# Mutational analysis of a minibinder against mRNA interferase

The target is mRNA interferase.

Target sequence: MIGEYKRYDVVLIDFGENTIGSEQDGIRPAIIIQNDKGNIFSSTTIAMPITSNIKHLNQPTHALLKKSKENGLPYNSMILAECLRQVSEKRIIKKMGAIKNKEMREKIKEIYLANFEG

Starting binder sequence: MEVRIKNGLSPDEVFRALRDLLRRNGWDVEPPRYVDEVPVVLLSREDPPERAVVEIWRDDDTGEVAVRIDGDNDDVVDEIEALAEEVDRRH

A model of the two together, with the target as the first chain:
Amino acid sequence: MIGEYKRYDVVLIDFGENTIGSEQDGIRPAIIIQNDKGNIFSSTTIAMPITSNIKHLNQPTHALLKKSKENGLPYNSMILAECLRQVSEKRIIKKMGAIKNKEMREKIKEIYLANFEG
Amino acid sequence: MEVRIKNGLSPDEVFRALRDLLRRNGWDVEPPRYVDEVPVVLLSREDPPERAVVEIWRDDDTGEVAVRIDGDNDDVVDEIEALAEEVDRRH
Repeated sequence: MIGEYKRYDVVLIDFGENTIGSEQDGIRPAIIIQNDKGNIFSSTTIAMPITSNIKHLNQPTHALLKKSKENGLPYNSMILAECLRQVSEKRIIKKMGAIKNKEMREKIKEIYLANFEG
Repeated sequence: MEVRIKNGLSPDEVFRALRDLLRRNGWDVEPPRYVDEVPVVLLSREDPPERAVVEIWRDDDTGEVAVRIDGDNDDVVDEIEALAEEVDRRH
């Protein structure tokens, strides 16, 4: 595997158009959360989708992510930990940026664990 | 690569103008996919096979329309940058 992507990268992903129900589809930004060893050894990764449609921010699996030049987001957005998905690396269109802020990285870990602990 | 469009066009107007220029230069321009109102445009061309992605949005800090270009190589990016700059020069 090419090892091109790291945990906390913000990427643009094409999730496809044939999803049903509440599944996320279309092209959208997402955060890589698979650990870096996993990203090296697999042609797939795990990502949390991001939306600028900020609703239900108080839900424990959601986190505010402000736009910045480091993360490459056009608008302030929300991370959806409950919508994490395994995706093929071929679905990744480009890297937009990365999350480098320690507090935000801790928050991402928090919302990931909140989904598990529920 | 990012080009700033300052001529007052909306993101949709920038897209339509850029699409016309791209098609005249041999690009197949897919219908835009919208990510939270940001048009994301996938581009392809044959002979040689070349691909690019263009994102177009209004920067709410400056009011300018940003055109972000990613392509297979620097020549592709430079070509699309020049076309986006031409959109800015138009009224």

All structures and outcomes here are computed predictions, and none has been measured in the laboratory.

1. The starting design serves as the first reference. R33L replaces an arginine on binder strand 2 that forms salt bridges with target D14 and E17 and rests against target I27. The variant is predicted to bind far more loosely than the reference and is discarded. It cannot be placed reliably on the target, so its contacts are unknown. Leucine offers a nonpolar surface but no charge, which suggests that the two acidic target residues need a positive partner.

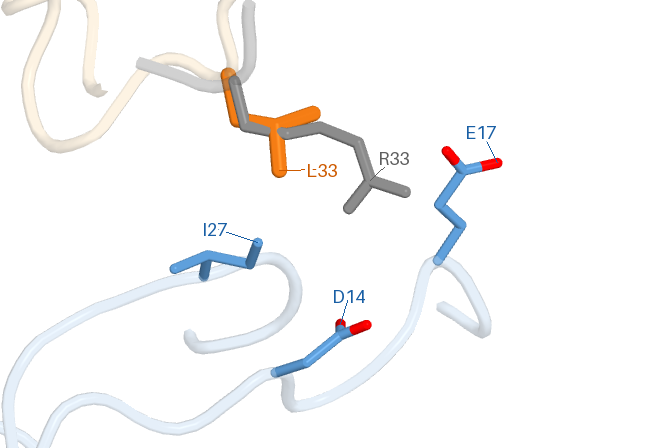
R33L near target D14, E17 and I27, with the old side chain in gray, the new one in orange and target residues in blue. Only one of the repeated predictions is pictured each time, with dashes for its possible hydrogen bonds; the text goes by what most predictions agree on, which may be fewer bonds.

2. E55R reverses the charge of a glutamate on binder strand 4 that pairs with target K94. The predicted result is much poorer binding, and E55 stays. No dependable model of the complex emerges. The likely cause is the loss of the salt bridge, perhaps compounded by repulsion between arginine and lysine.

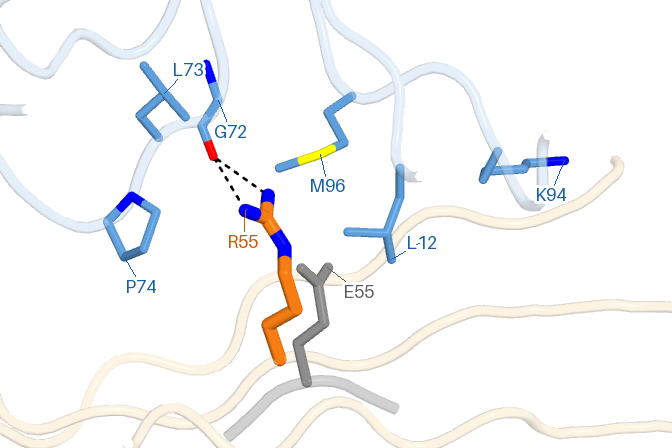
E55R and the surrounding target residues, including L12, P74, K94 and M96.

3. E55N exchanges the same partner of target K94 for a shorter, neutral amide. Applied to the reference, it is predicted to disfavor binding strongly and is not kept. The binding geometry is again uncertain. Since asparagine brings no repelling charge, both results at this position point to a need for the glutamate's negative charge, its reach or both.

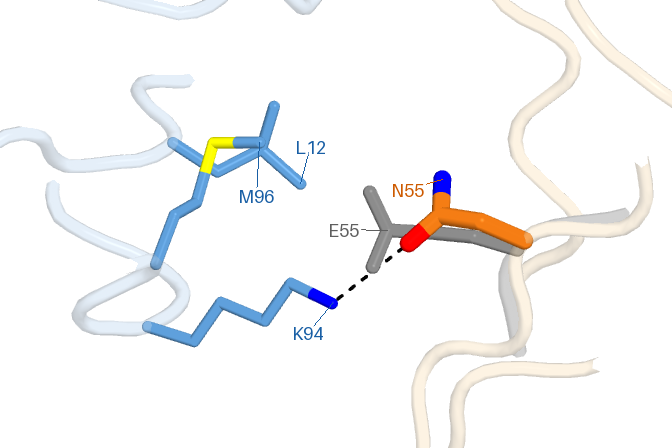
E55N with target L12, K94 and M96.

4. V35A trims a valine on binder strand 2 that lies against target I27, R28 and P29. Predicted affinity increases, and this variant becomes the reference. Of those three target residues, alanine touches only I27, but binder D36 gains a salt bridge with target R28 and binder V40 now meets target L12. The smaller side chain may let its neighbors settle closer, so that giving up local contact benefits the interface as a whole.

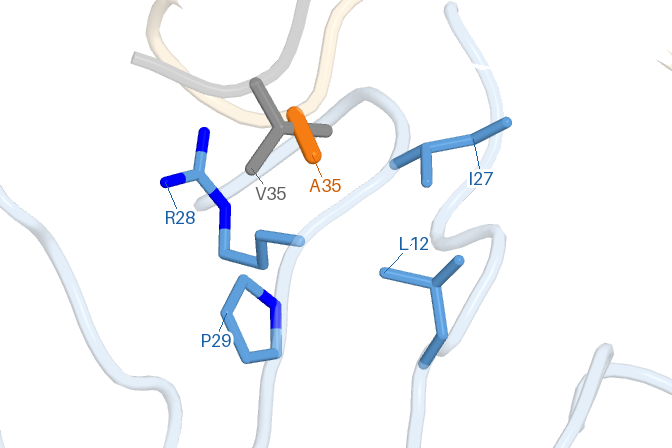
V35A beside target L12, I27, R28 and P29.

5. A35E puts a long, acidic side chain where the binder's new alanine touches target I27. Computationally, the variant binds less favorably than the reference, so A35 is retained. The glutamate contacts target I27 and R28 and forms a salt bridge with the latter, but it also approaches target D25. Repulsion between the two acids, together with the added bulk, probably outweighs the new ion pair.

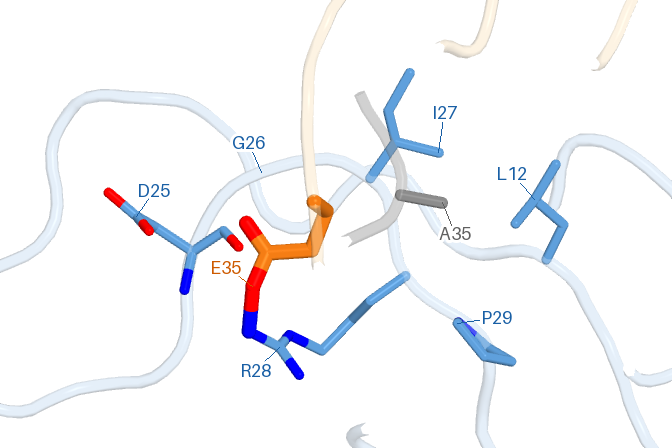
A35E among target residues including D25, I27 and R28.

6. R33W substitutes a large aromatic ring for the binder arginine that bridges target D14 and E17 and leans on target I27. Binding is predicted to be far looser, and the mutation is dropped. The variant has no well-defined position on the target. As with leucine, the inference is that hydrophobic surface cannot stand in for a positive charge facing two carboxylates.

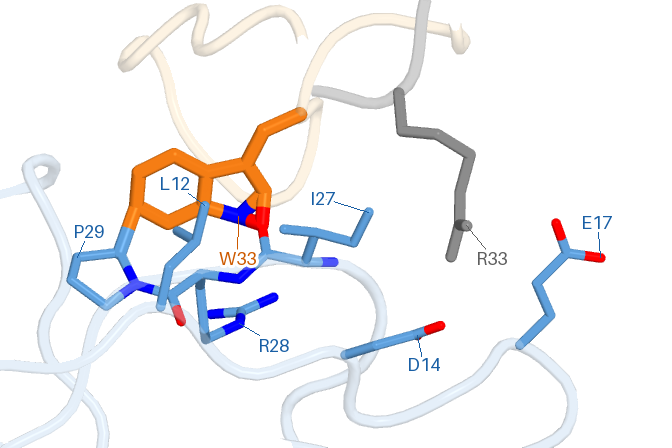
R33W with nearby target residues, including D14, E17 and I27.

7. V53A shortens a valine on binder strand 4 that sits against target I93. The outcome is much poorer predicted binding, and V53 remains. The modelled complex is too uncertain to show new contacts. Removing two methyl groups plausibly leaves a gap in a hydrophobic contact. The same substitution that helps at binder position 35 is thus costly in a different environment.

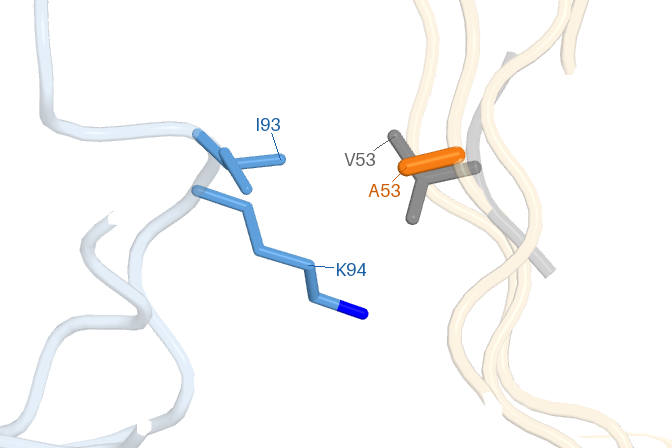
V53A opposite target I93 and K94.

8. R68K alters an arginine on binder strand 5 that donates a hydrogen bond to the backbone of target G72 and lies near the positive charge of target K94. Introduced into the reference, it is expected to disfavor binding and is set aside. Lysine remains close to target K94 but makes no hydrogen bond to G72. It appears to keep the electrostatic cost of arginine without the benefit of the longer side chain and its guanidinium group.

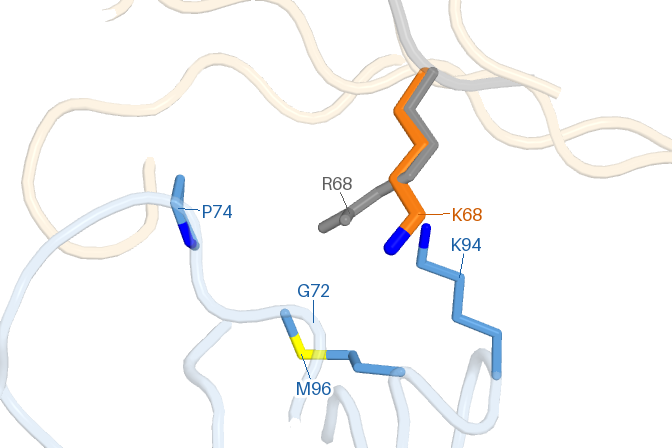
R68K with target G72, P74, K94 and M96.

9. F15E places a charge on binder helix 1, replacing a phenylalanine that has no persistent contact with the target. Computed affinity rises, and the reference now carries F15E/V35A. The glutamate makes no lasting contact either. Elsewhere, binder E37, L42 and E55 gain contacts with target Y75, I93 and L12, respectively, while binder V40 loses its contact with target L12. An indirect effect on the binder's shape or overall charge is possible, but the contacts do not establish a cause.

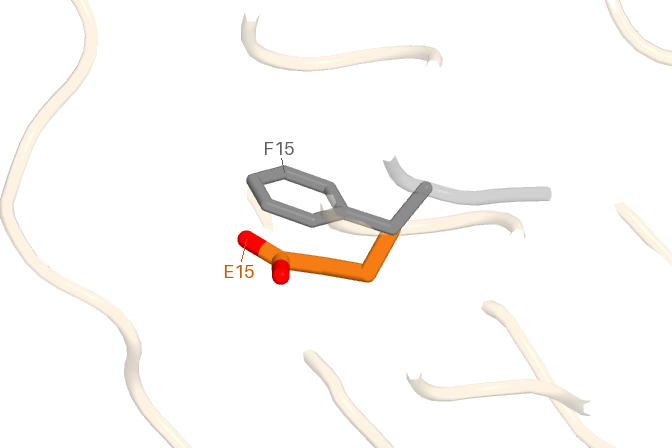
F15E, with no target residue near enough to be drawn.

10. V53M introduces a longer, flexible side chain at the binder valine that, in the current reference, touches target I93 and K94. In the prediction, this variant binds far less favorably, and it is rejected. Methionine keeps both contacts and also reaches target L12. However, binder D36 loses a hydrogen bond to target S52, and binder E37 and L42 separate from target Y75 and I93. The extra length probably shifts the binder enough to disturb other parts of the interface.

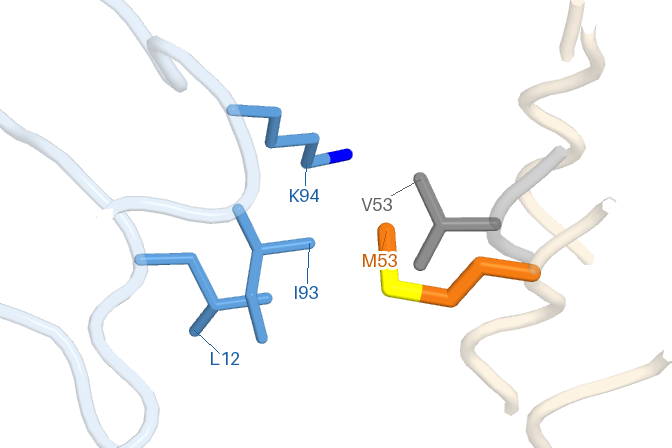
V53M beside target L12, I93 and K94.

11. E81A removes a charge from binder helix 2, at a position with no regular target contact. The variant is predicted to bind about as tightly as the reference, which stays unchanged. Alanine likewise does not engage the target, and the contact between binder E55 and target L12 disappears. Neither that contact nor the charge at position 81 seems to contribute much.

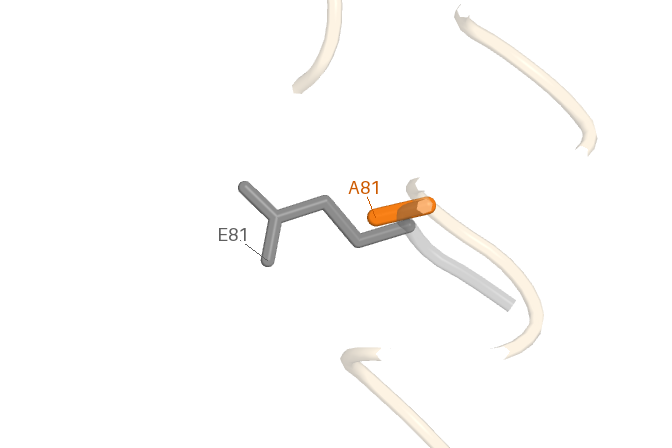
E81A, with no target residue close enough to appear.

12. R68E reverses the charge of the binder arginine that hydrogen-bonds to the backbone of target G72 and sits close to target K94. The net effect is much poorer predicted binding, so R68 is kept. Glutamate only grazes target K94 and forms no salt bridge, the hydrogen bond is gone, and binder E37 loses contact with target Y75. Taken with R68K, this suggests that donating a hydrogen bond to the backbone matters more here than relieving a nearby like charge.

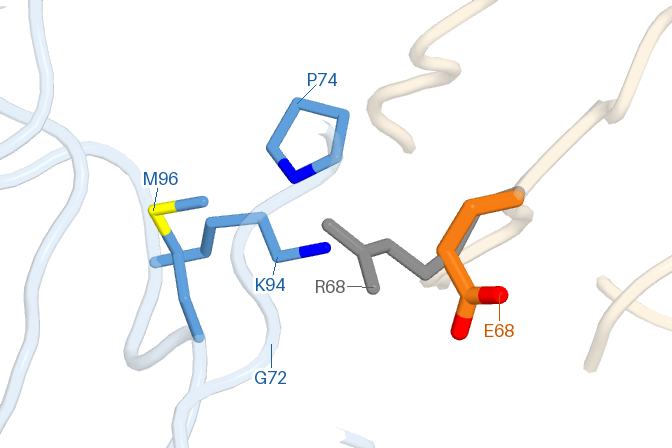
R68E near target G72, P74, K94 and M96.

13. P39I replaces a proline on binder strand 3 that makes no sustained contact with the target. Added to the reference, it is predicted to favor binding and is carried forward with F15E/V35A. Isoleucine also stays out of steady contact, and binder E55 ceases to touch target L12, so the contacts do not explain the gain. One possibility is a more regular strand, since proline lacks a backbone NH and restricts the chain, whereas β-branched isoleucine suits a sheet.

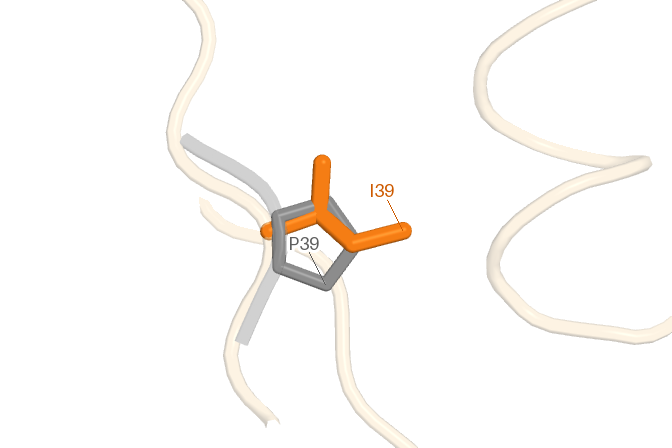
P39I, with no target residue within drawing range.

14. V53I adds one carbon to the binder valine that rests on target I93. Predicted affinity is essentially maintained, and the reference keeps valine. Isoleucine touches both target I93 and K94. Set beside the alanine and methionine variants, this result implies that the site accepts a compact, β-branched hydrophobic residue, with little tolerance for a smaller or more extended one.

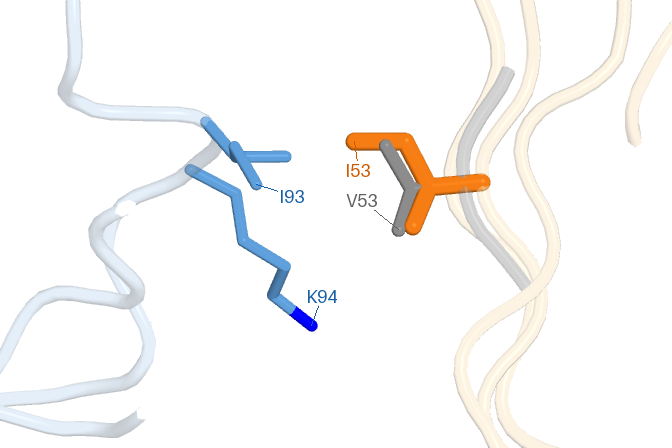
V53I facing target I93 and K94.

15. L42M changes a leucine on binder strand 3 that lies against target I93. Computationally, the variant binds comparably to the reference and is not adopted. Methionine makes only glancing contact with target I27 and I93. Because this looser fit costs so little, binder position 42 seems less important to the hydrophobic patch than position 53.

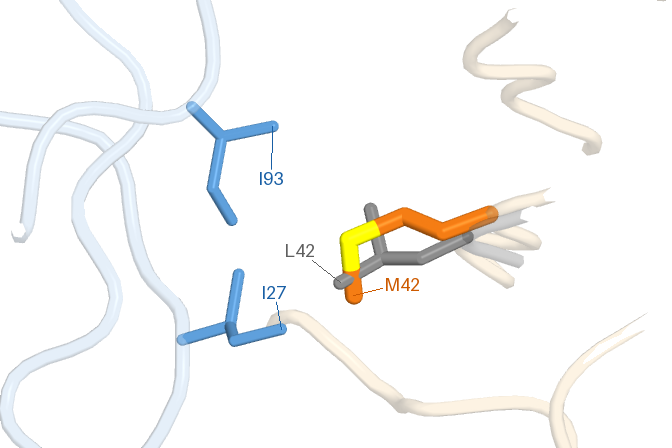
L42M with target I27 and I93.

16. D70H replaces an aspartate on binder strand 5 that both touches target K94 and forms a salt bridge with it. The variant is expected to bind far more loosely, and D70 stays. Histidine still touches the lysine, but the salt bridge is lost. Histidine is mostly uncharged at neutral pH, so the value of this position probably lies in its negative charge, as at binder E55.

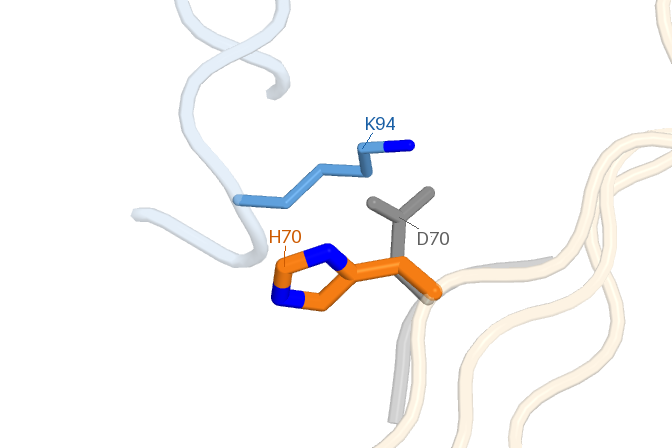
D70H next to target K94.

17. D61Y puts an aromatic residue in a binder loop, in place of an aspartate that pairs with target K67. The prediction is poorer binding, and the reference is unchanged. Tyrosine makes no consistent contact with the target. The ion pair disappears, but this variant alone cannot show that its loss is responsible, since the bulky ring may simply suit the loop poorly.

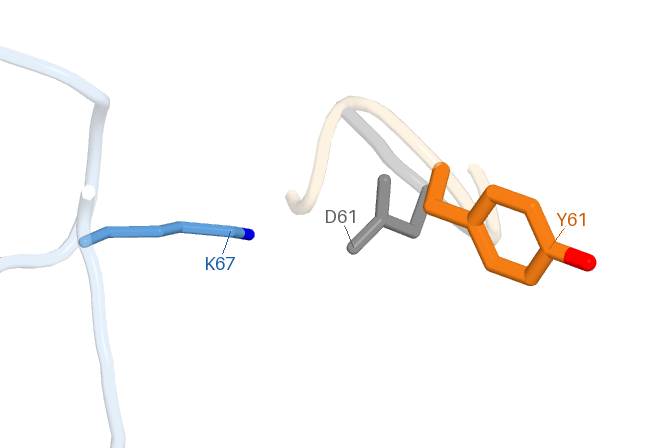
D61Y with target K67.

18. D61T replaces the same partner of target K67 with a small, neutral, polar residue. Applied to the reference, it is predicted to leave binding about the same, and aspartate is retained. Threonine only brushes target K67. The salt bridge therefore appears dispensable, and the penalty for tyrosine more likely reflects its size or its effect on the loop.

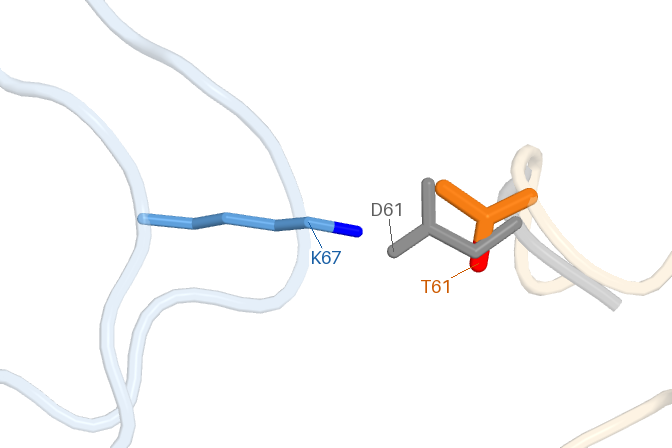
D61T with target K67.

The best design overall is F15E/V35A/P39I, obtained as variant 13. It is predicted to bind far better than the starting design, and its interface is modelled with confidence.

Final binder sequence: MEVRIKNGLSPDEVERALRDLLRRNGWDVEPPRYADEVIVVLLSREDPPERAVVEIWRDDDTGEVAVRIDGDNDDVVDEIEALAEEVDRRH

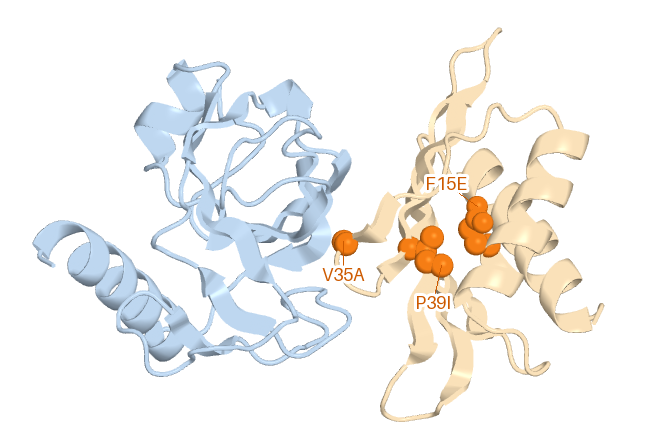
The whole final complex, with the target in pale blue, the binder in pale orange and the side chains changed by F15E/V35A/P39I as orange spheres.

The predictions favor a binder whose strands present specific polar partners to this target. Binder position 33 calls for arginine opposite target D14 and E17, and positions 55 and 70 for acidic side chains around target K94. At binder position 68, arginine reaches the backbone of target G72 where lysine does not. Among the nonpolar positions, valine or isoleucine is preferred at 53, against target I93, and alanine at 35, beside target I27. The final model also has binder D36 hydrogen-bonded to target T51 and S52, and binder V38 and W57 against target P74 and Y75, although no variant tests their importance.

Away from the interface, the predictions favor glutamate at binder position 15 and isoleucine at 39, and they tolerate methionine at 42, threonine at 61 and alanine at 81 elsewhere in the binder. They disfavor hydrophobic replacements at 33, loss of the acid at 55 or 70, lysine and especially glutamate at 68, alanine or methionine at 53, glutamate at 35 and tyrosine at 61.